# Changes to a minibinder against a Mesorhizobium exonuclease domain-containing protein

The target is an exonuclease domain-containing protein from an unclassified Mesorhizobium.

Target sequence: MKYLILDTETSDLPDYSAPADDPAQPYLAEFAGYCVEEIADTGEFIVGDPYEFLVKPDGWEMKPGATAINGLTTQFLTENGKDIGELLHWYTLTVQAGYTVAAYNSRHDCKVLRGALRRAGMDDLFAQTANTCLMRACQKREAGVIKASGKGGWPSLADACRSFDLPVETGTHRAITGAHGALGVFLTLHKRGLLLPGDVHYAKEKPQPDRQAALPGMDF

Starting binder sequence: MRRRRTRFIYGLRRDPNGEWVAFLRVIDPNGGETELSFSSSSSSSSSSSSSSSSSRRRRIRRYLASSGFRFSSSSDSSEEERLFYILYLLIRL

Predicted structure:
């Protein structure tokens, strides 16, 4: 089995009721991911080096509320980021190579990535992206995750990490920090046999209408 | 601009007794490969001093040095902490 354990940072919060490429949707600002492979024949379980990507803004800017959480400013992204096309190409190849996306609330990260793909005029991979939500797995009673609120709602990544005796982030939340937390939660759930099956059925969003086919060369 | 850099592979495999073994594999820029292995469990059969966090970090640092790897000065401590974190996750499994 092959997994892409990922986290993203965005310019704002997504609107789950609207299409992924709606002009009001947030923009992808930062990506971090670990490719993880389980080799059935040898029993090896391999974690590669992280992939990290900082997105150079193109006609958009960070909202103050998002910057307060992730520490990313429009100026920092402009000075240090790269063209998002590089990330989107890498992500497309990884999904097409049969990696199942694993993320803490994969609905969020998958929606942000689909929005970025559609805005770039690319296939949004909706029918191809198998995903497993770590948050939904942590909601199950068997996971033993205790919510700091003590009441209903979804457990936070911090709740899961704390319940699993994993390091809990204290500070600004960058994509690599979230990817580390997600990796620890993933490995714990996998060892316990609590990882949810990865398929597109966890995505409650319907395929969005394809844009008209572009003239030759527009997909470069 | 560097085209190649030292790569790290973190893993778990079963030993001949069926126990999990965590490992760190270093691949240098020329494709040379070495490996450091640990028990994936902190079971009572391990010496507490040899399985302590400080002892493991020292052993890992010695291995990296002997493999010719050096952390870059601009990101030295954060890259090292990332490596220790991933190995901690695998060893405790």
């Amino acid at each position: 089995m092959k997994y892409l354990i990922l986290d993203t940072e965005t310019s704002d919060l997504p609107d789950y009721s609207a299409p992924a490429d709606d002009p009001a949707q947030p923009y992808l600002a930062e990506f971090a991911g670990y490719c993880v492979e389980e080799i059935a024949d040898t029993g090896e379980f391999i974690v590669g080096d992280p992939y990290e990507f900082l997105v150079k803004p193109d006609g958009w800017e960070m909202k103050p509320g998002a910057t307060a959480i992730n520490g990313l400013t429009t100026q920092f992204l402009t000075e240090n980021g790269k063209d998002i096309g590089e990330l989107l190409h890498w992500y497309t190849l990884t999904v097409q190579a049969g990696y199942t996306v694993a993320a803490y609330n994969s609905r969020h990260d998958c929606k942000v990535l689909r929005g970025a793909l559609r805005r770039a005029g690319m296939d949004d991979l909706f029918a191809q992206t198998a995903n497993t939500c770590l948050m939904r797995a942590c909601q199950k009673r068997e996971a033993g995750v205790i919510k700091a609120s003590g009441k209903g709602g979804w457990p936070s990544l911090a709740d899961a990490c704390r319940s699993f005796d994993l390091p809990v982030e204290t500070g600004t939340h960058r994509a690599i920090t979230g990817a580390h937390g997600a990796l620890g939660v993933f490995l714990t759930l996998h060892k316990r046999g609590l990882l949810l099956p990865g398929d597109v059925h966890y995505a409650k969003e319907k395929p969005q209408p394809d844009r008209q086919a572009a003239l030759p060369g527009m997909d470069f | 601009m560097r085209r190649r850099r030292t790569r790290f592979i973190y893993g778990l495999r079963r030993d001949p007794n069926g126990e999990w073994v965590a490992f760190l594999r270093v691949i240098d820029p020329n494709g040379g490969e070495t490996e450091l292995s640990f028990s994936s469990s902190s079971s009572s059969s391990s010496s507490s001093s040899s399985s302590s966090s400080s002892s493991r970090r020292r052993r890992i640092r010695r291995y990296l040095a002997s493999s010719g790897f050096r952390f870059s000065s601009s990101s030295d401590s954060s890259e090292e902490e990332r490596l220790f974190y991933i190995l901690y996750l695998l060893i405790r499994l």

All structures and effects described here are computed, and none rests on a binding measurement.

## Trial 1: Tyr85His + Ile86Met

In the binder's third helix, Tyr85 rests on target Pro167 and His180, hydrogen-bonding to the latter's backbone, while Ile86 touches target Tyr34. The pair is expected to make little difference and is not kept. His85 only grazes His180, whereas Met86 additionally reaches target Val47, His180 and Leu183, so loss and gain may cancel.

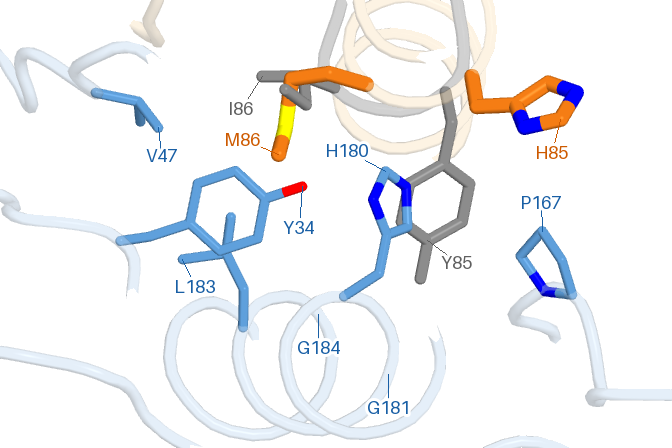
Tyr85His + Ile86Met near target Tyr34, Val47, Pro167 and His180, with old side chains gray, new ones orange and target residues blue. In every panel, a dashed line is a polar contact in that particular model; the discussion ignores those that don't recur across predictions.

## Trial 2: Phe8Asp + Phe23Leu

Phe8, in the binder's first strand, lies against target Asp49 and hydrogen-bonds to it through the backbone. Phe23, in the second strand, has no steady target contact. These changes are expected to hurt, leaving no reliable binding pose. Asp8 may repel Asp49, although Leu23 could also be responsible.

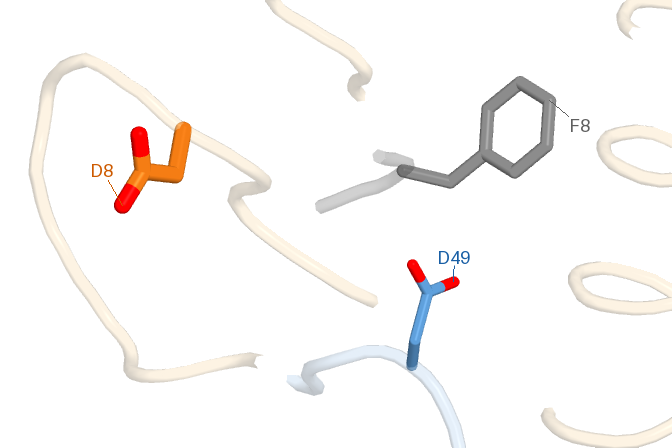
Phe8Asp beside target Asp49, overlaid on the earlier design's pose.

## Trial 3: Phe8Tyr + Tyr10Phe

Binder Phe8 contacts target Asp49, and its strand neighbor Tyr10 packs and pairs backbones with target Val47. Adding one hydroxyl and removing another is expected to hurt. The binder cannot be placed confidently, and the earlier contacts do not explain why.

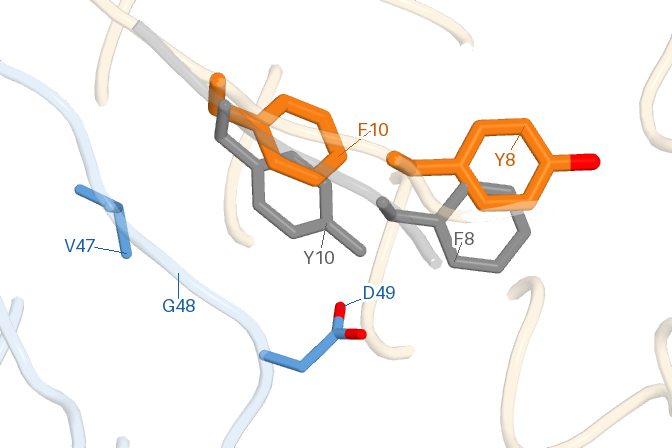
Phe8Tyr + Tyr10Phe beside target Val47, Gly48 and Asp49.

## Trial 4: Arg5Asp + Phe8Pro

Binder loop residue Arg5 brushes target Asp49, which Phe8 contacts more fully. No appreciable effect is expected, and the starting design remains the current lead. Asp5 has no stable contact and Pro8 only skims Asp49. Binder Arg7 and Tyr10 now form a salt bridge and a hydrogen bond to that aspartate, perhaps compensating.

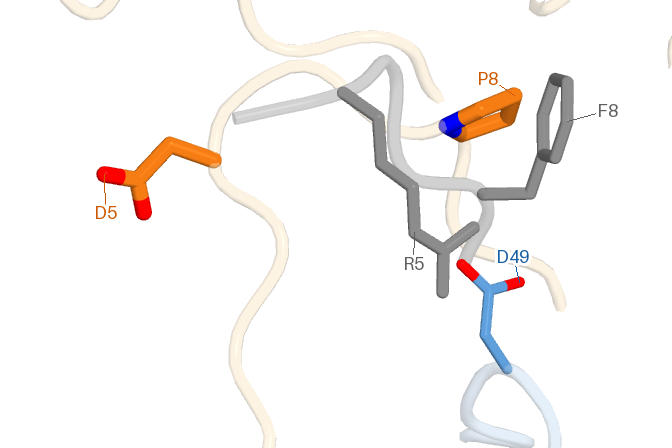
Arg5Asp + Phe8Pro near target Asp49.

## Trial 5: Tyr10Phe + Arg82Ile

Binder Tyr10 pairs with target Val47. Arg82, in the third helix, lies against target Pro50, Ile176 and His180 and forms a salt bridge with Glu52. This combination is expected to hurt, and no dependable pose emerges. Isoleucine cannot make that salt bridge, but Tyr10Phe also features in the setback of trial 3.

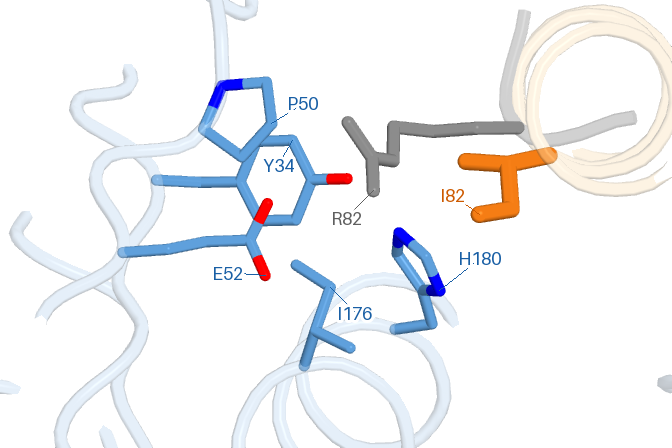
Arg82Ile among target Tyr34, Pro50, Glu52, Ile176 and His180.

## Trial 6: Ile9Gln

Ile9, in the binder's first strand, leans on target Ile46. The change is expected to be neutral and is not adopted. Gln9 preserves the contact, probably through its methylene groups, and binder Phe23 now touches Ile46 too.

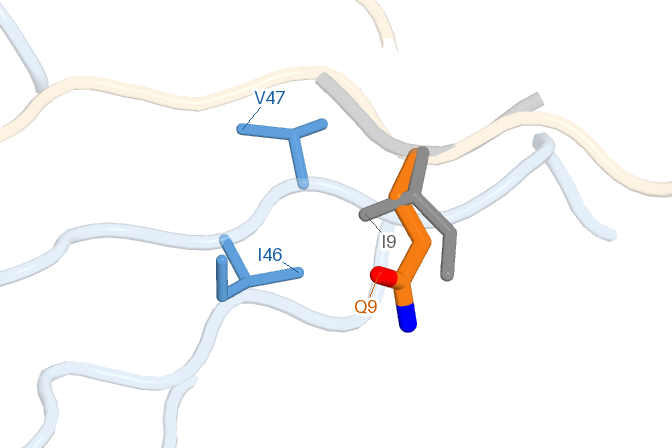
Ile9Gln beside target Ile46 and Val47.

## Trial 7: Ile86Tyr + Leu93Trp

Binder Ile86 touches target Tyr34. The terminal Leu93 sits against target Leu187 and Lys191, with a backbone hydrogen bond to the lysine. Enlarging both is expected to hurt. The pose becomes uncertain, possibly because one or both rigid rings crowd the target surface.

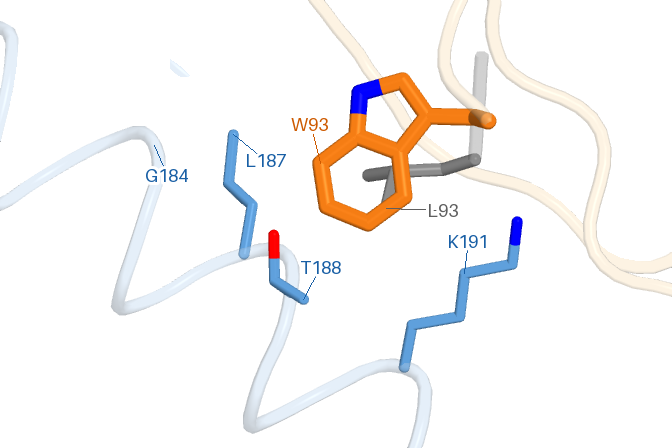
Leu93Trp near target Gly184, Leu187, Thr188 and Lys191.

## Trial 8: Tyr10Ala + Leu93Val

Binder Tyr10 meets target Val47 through both side chain and backbone, while Leu93 contacts target Leu187 and Lys191. Shrinking both is expected to help, and this variant becomes the current lead. Ala10 retains the backbone pairing, and Val93 keeps the leucine's contacts. Binder Trp20, Phe23 and Ile86 gain packing on target Lys191, Ile46 and Val47, respectively, though Phe8 loses its hydrogen bond. Less bulk may let the surfaces settle together, but neither change can be credited alone.

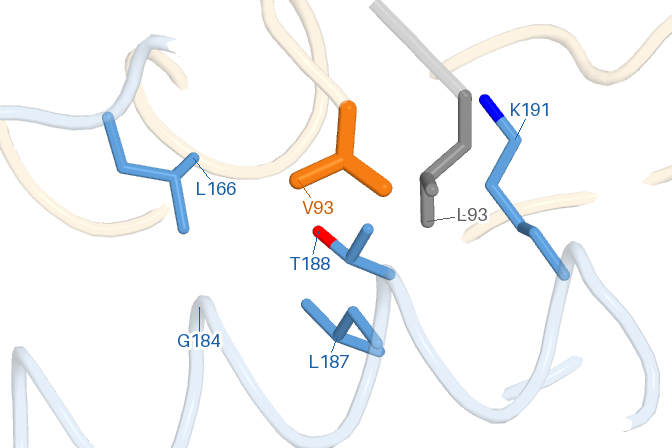
Leu93Val near target Leu166, Leu187 and Lys191.

## Trial 9: Ala10Ile + Arg82Gln

Binder Ala10 pairs with the backbone of target Val47, and Arg82 contacts target Pro50 and Glu52. The substitutions are expected to hurt greatly, with no trustworthy pose remaining. Branched Ile10 may obstruct the strand pairing, and Gln82 lacks the charge for a salt bridge. Either could be the cause.

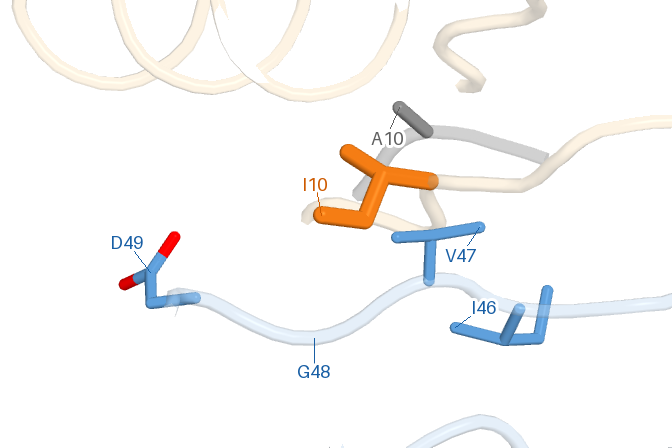
Ala10Ile near target Ile46 to Asp49, overlaid on the earlier design's pose.

## Trial 10: Phe8Tyr + Tyr85Trp

In the current lead, Phe8 only grazes target Asp49, while Tyr85 rests on target His180 and hydrogen-bonds to Glu169. Together the changes are expected to hurt. Tyr8 remains marginal, and Trp85 packs against target Pro167, Glu169 and His180 without the hydrogen bond. That loss may matter, although Phe8Tyr also accompanies the decline in trial 3.

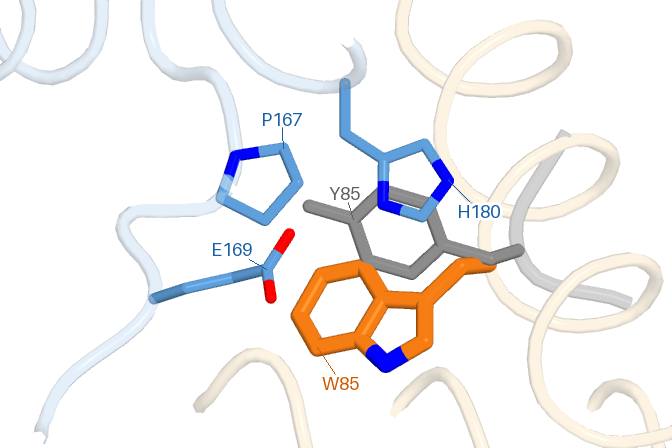
Tyr85Trp beside target Pro167, Glu169 and His180.

## Trial 11: Phe8Val + Arg92Lys

Binder Phe8 skims target Asp49. Arg92, in the terminal loop, forms a salt bridge with target Asp165 and a hydrogen bond to its backbone. Essentially no effect is expected, so the current lead stands. Val8 stays peripheral and Lys92 reproduces both interactions, suggesting that either cation serves.

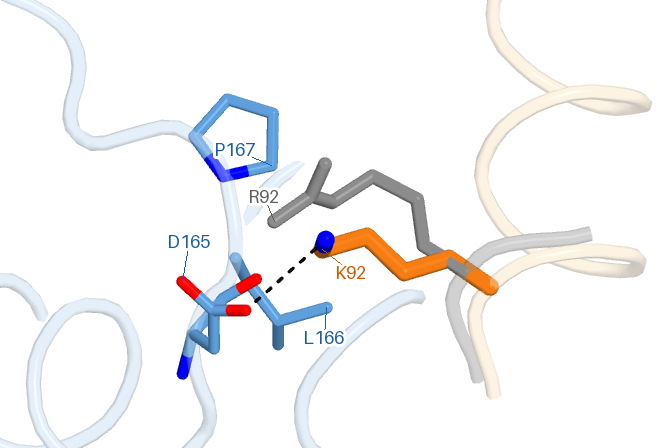
Arg92Lys beside target Asp165, Leu166 and Pro167.

## Trial 12: Ser78Lys

Ser78, in the binder's third helix, has no lasting target contact. Lysine here is expected to hurt. It finds no partner either, and binder Arg82, a turn away, loses its packing on target Pro50, hinting at an indirect effect.

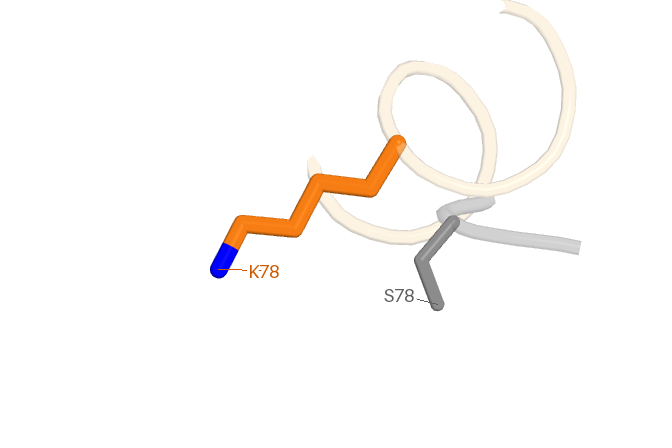
Ser78Lys, with no target residue close enough to draw.

## Trial 13: Ile9Gln

Binder Ile9 still rests on target Ile46, now with Ala10 and Val93 in place. The change is expected to help and joins the current lead. Gln9 touches the same residue, so the contacts do not explain the gain. The contrast with trial 6 suggests that the surrounding sequence matters.

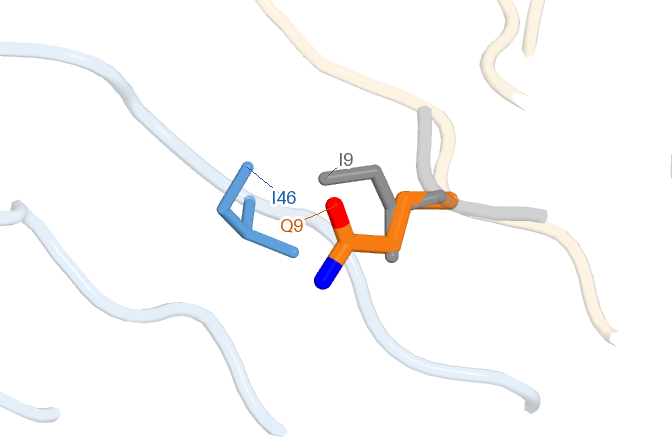
Ile9Gln beside target Ile46.

## Trial 14: Phe23Leu

Binder Phe23 now packs from the second strand onto target Ile46. Leucine is expected to hurt severely, and the binder loses any well-defined placement. The ring may cover Ile46 or brace the binder's own sheet. A structural role would also fit trial 2, where Phe23 starts without a steady target contact.

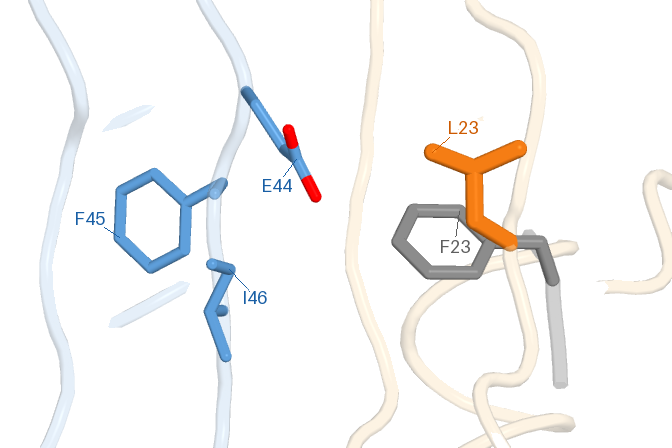
Phe23Leu near target Glu44, Phe45 and Ile46.

## Trial 15: Leu12Val + Ser78Lys

Leu12, in the binder's first strand, pairs backbones with target Phe45, while Ser78 makes no steady contact. This pair is expected to help greatly, and both changes enter the current lead.

The pose shifts. Val12 keeps the pairing, and Lys78 just reaches target Thr170. Binder Arg7 gains a salt bridge with target Asp49, and Phe8 pairs with that residue's backbone, while binder Trp20, Tyr88 and Leu89 lose some packing. Valine's preference for strands may support the longer pairing. Since Ser78Lys alone is unfavorable in trial 12, Val12 is the likelier contributor, but it is never tested alone.

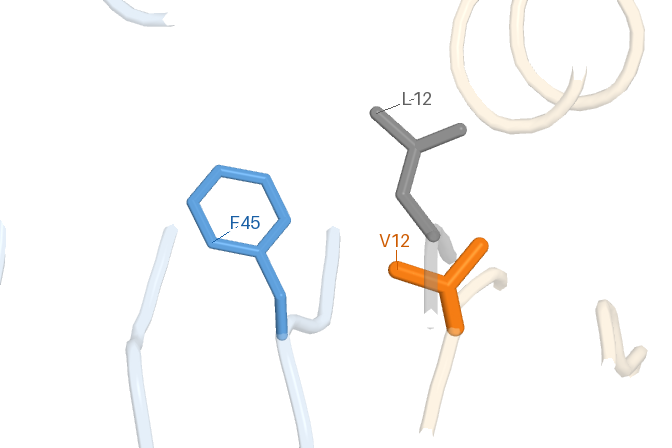
Leu12Val beside target Phe45.

## Trial 16: Ser37Val + Ser53Asp

Neither Ser37, in the binder's third strand, nor Ser53, in its second helix, steadily touches the target. The expected effect is negligible, and neither change is retained. Both replacements also stay clear of the interface, which probably explains the tolerance.

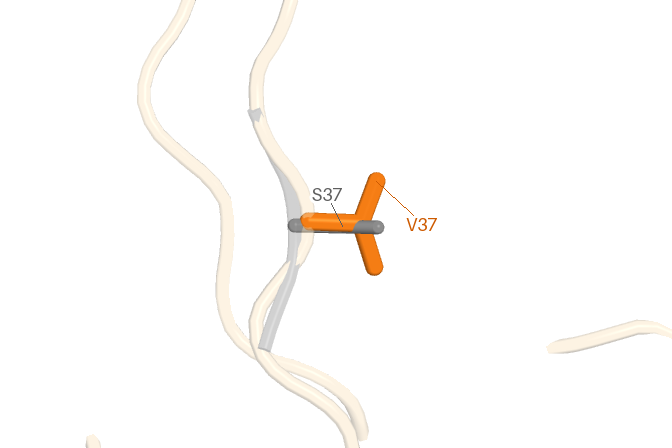
Ser37Val, with no target residue within drawing range.

## Trial 17: Val93Thr

The binder's terminal Val93 now only brushes target Lys191. Threonine is expected neither to help nor to hurt, so valine stays. The similarly shaped side chain makes the same glancing contact, where polarity seems to matter little.

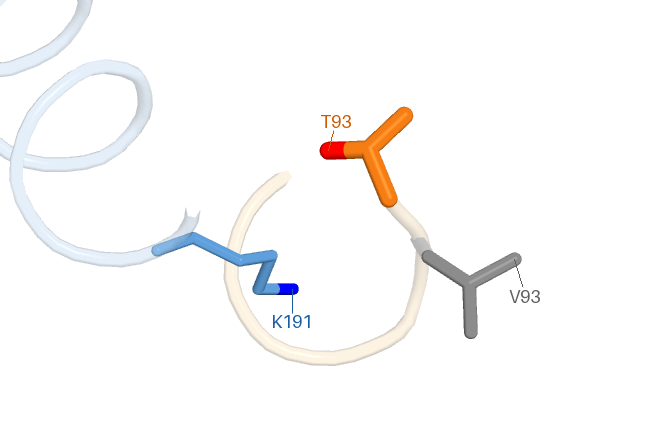
Val93Thr beside target Lys191.

## Trial 18: Arg5Glu + Arg25Leu

Binder Arg5 now forms a salt bridge with target Asp49, and Arg25, in the second strand, forms one with target Glu44. Replacing both is expected to hurt substantially. Neither new residue holds a target contact, and binder Arg13 also loses its bridge to Glu44. Lost charge pairing is the likely cause. An acid at position 5 is tolerated in trial 4, but there the arginine has no bridge to lose.

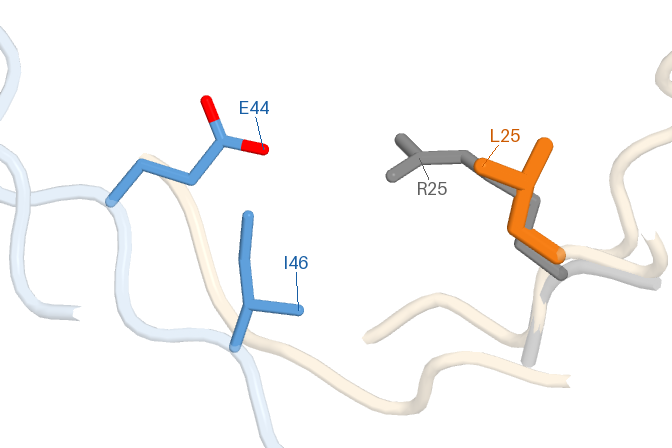
Arg25Leu near target Glu44 and Ile46.

## Final design and what the target favors

The best design is that of trial 15, carrying Ile9Gln + Tyr10Ala + Leu12Val + Ser78Lys + Leu93Val. It is predicted to be far better than the start, with a confidently modelled interface.

Final binder sequence: MRRRRTRFQAGVRRDPNGEWVAFLRVIDPNGGETELSFSSSSSSSSSSSSSSSSSRRRRIRRYLASSGFRFSSSSDSKEEERLFYILYLLIRV

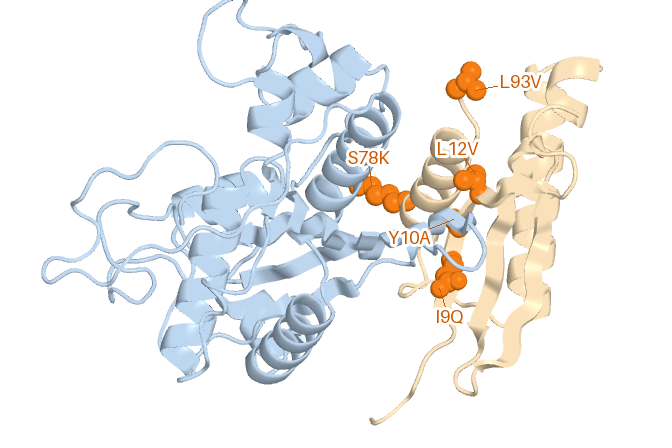
The final complex, with the target pale blue, the binder pale orange and side chains that differ from the start as orange spheres.

The predictions favor a binder strand whose positions 8, 10 and 12 pair backbones with target Asp49, Val47 and Phe45. Compact side chains suit this strand, with alanine at 10 and valine at 12, while binder Gln9 and Phe23 cover target Ile46. Positive charge is favored at both ends: binder Arg5 and Arg7 meet target Asp49, and Arg13 and Arg25 meet target Glu44.

The binder's third helix supplies the other modelled surface. Arg82 bridges to target Glu169 in the final pose, Tyr85 lies on target Leu166, Pro167 and His180, and aliphatic residues at 86, 89 and 90 cover a patch including target Tyr34, Phe45, Val47, Leu183 and Leu187.

The predictions most clearly disfavor replacing Phe23 with leucine. On evidence from paired changes, they also argue against removing the arginines at 5, 25 or 82, placing tyrosine or aspartate at 8, and introducing larger aromatics at 85, 86 or 93.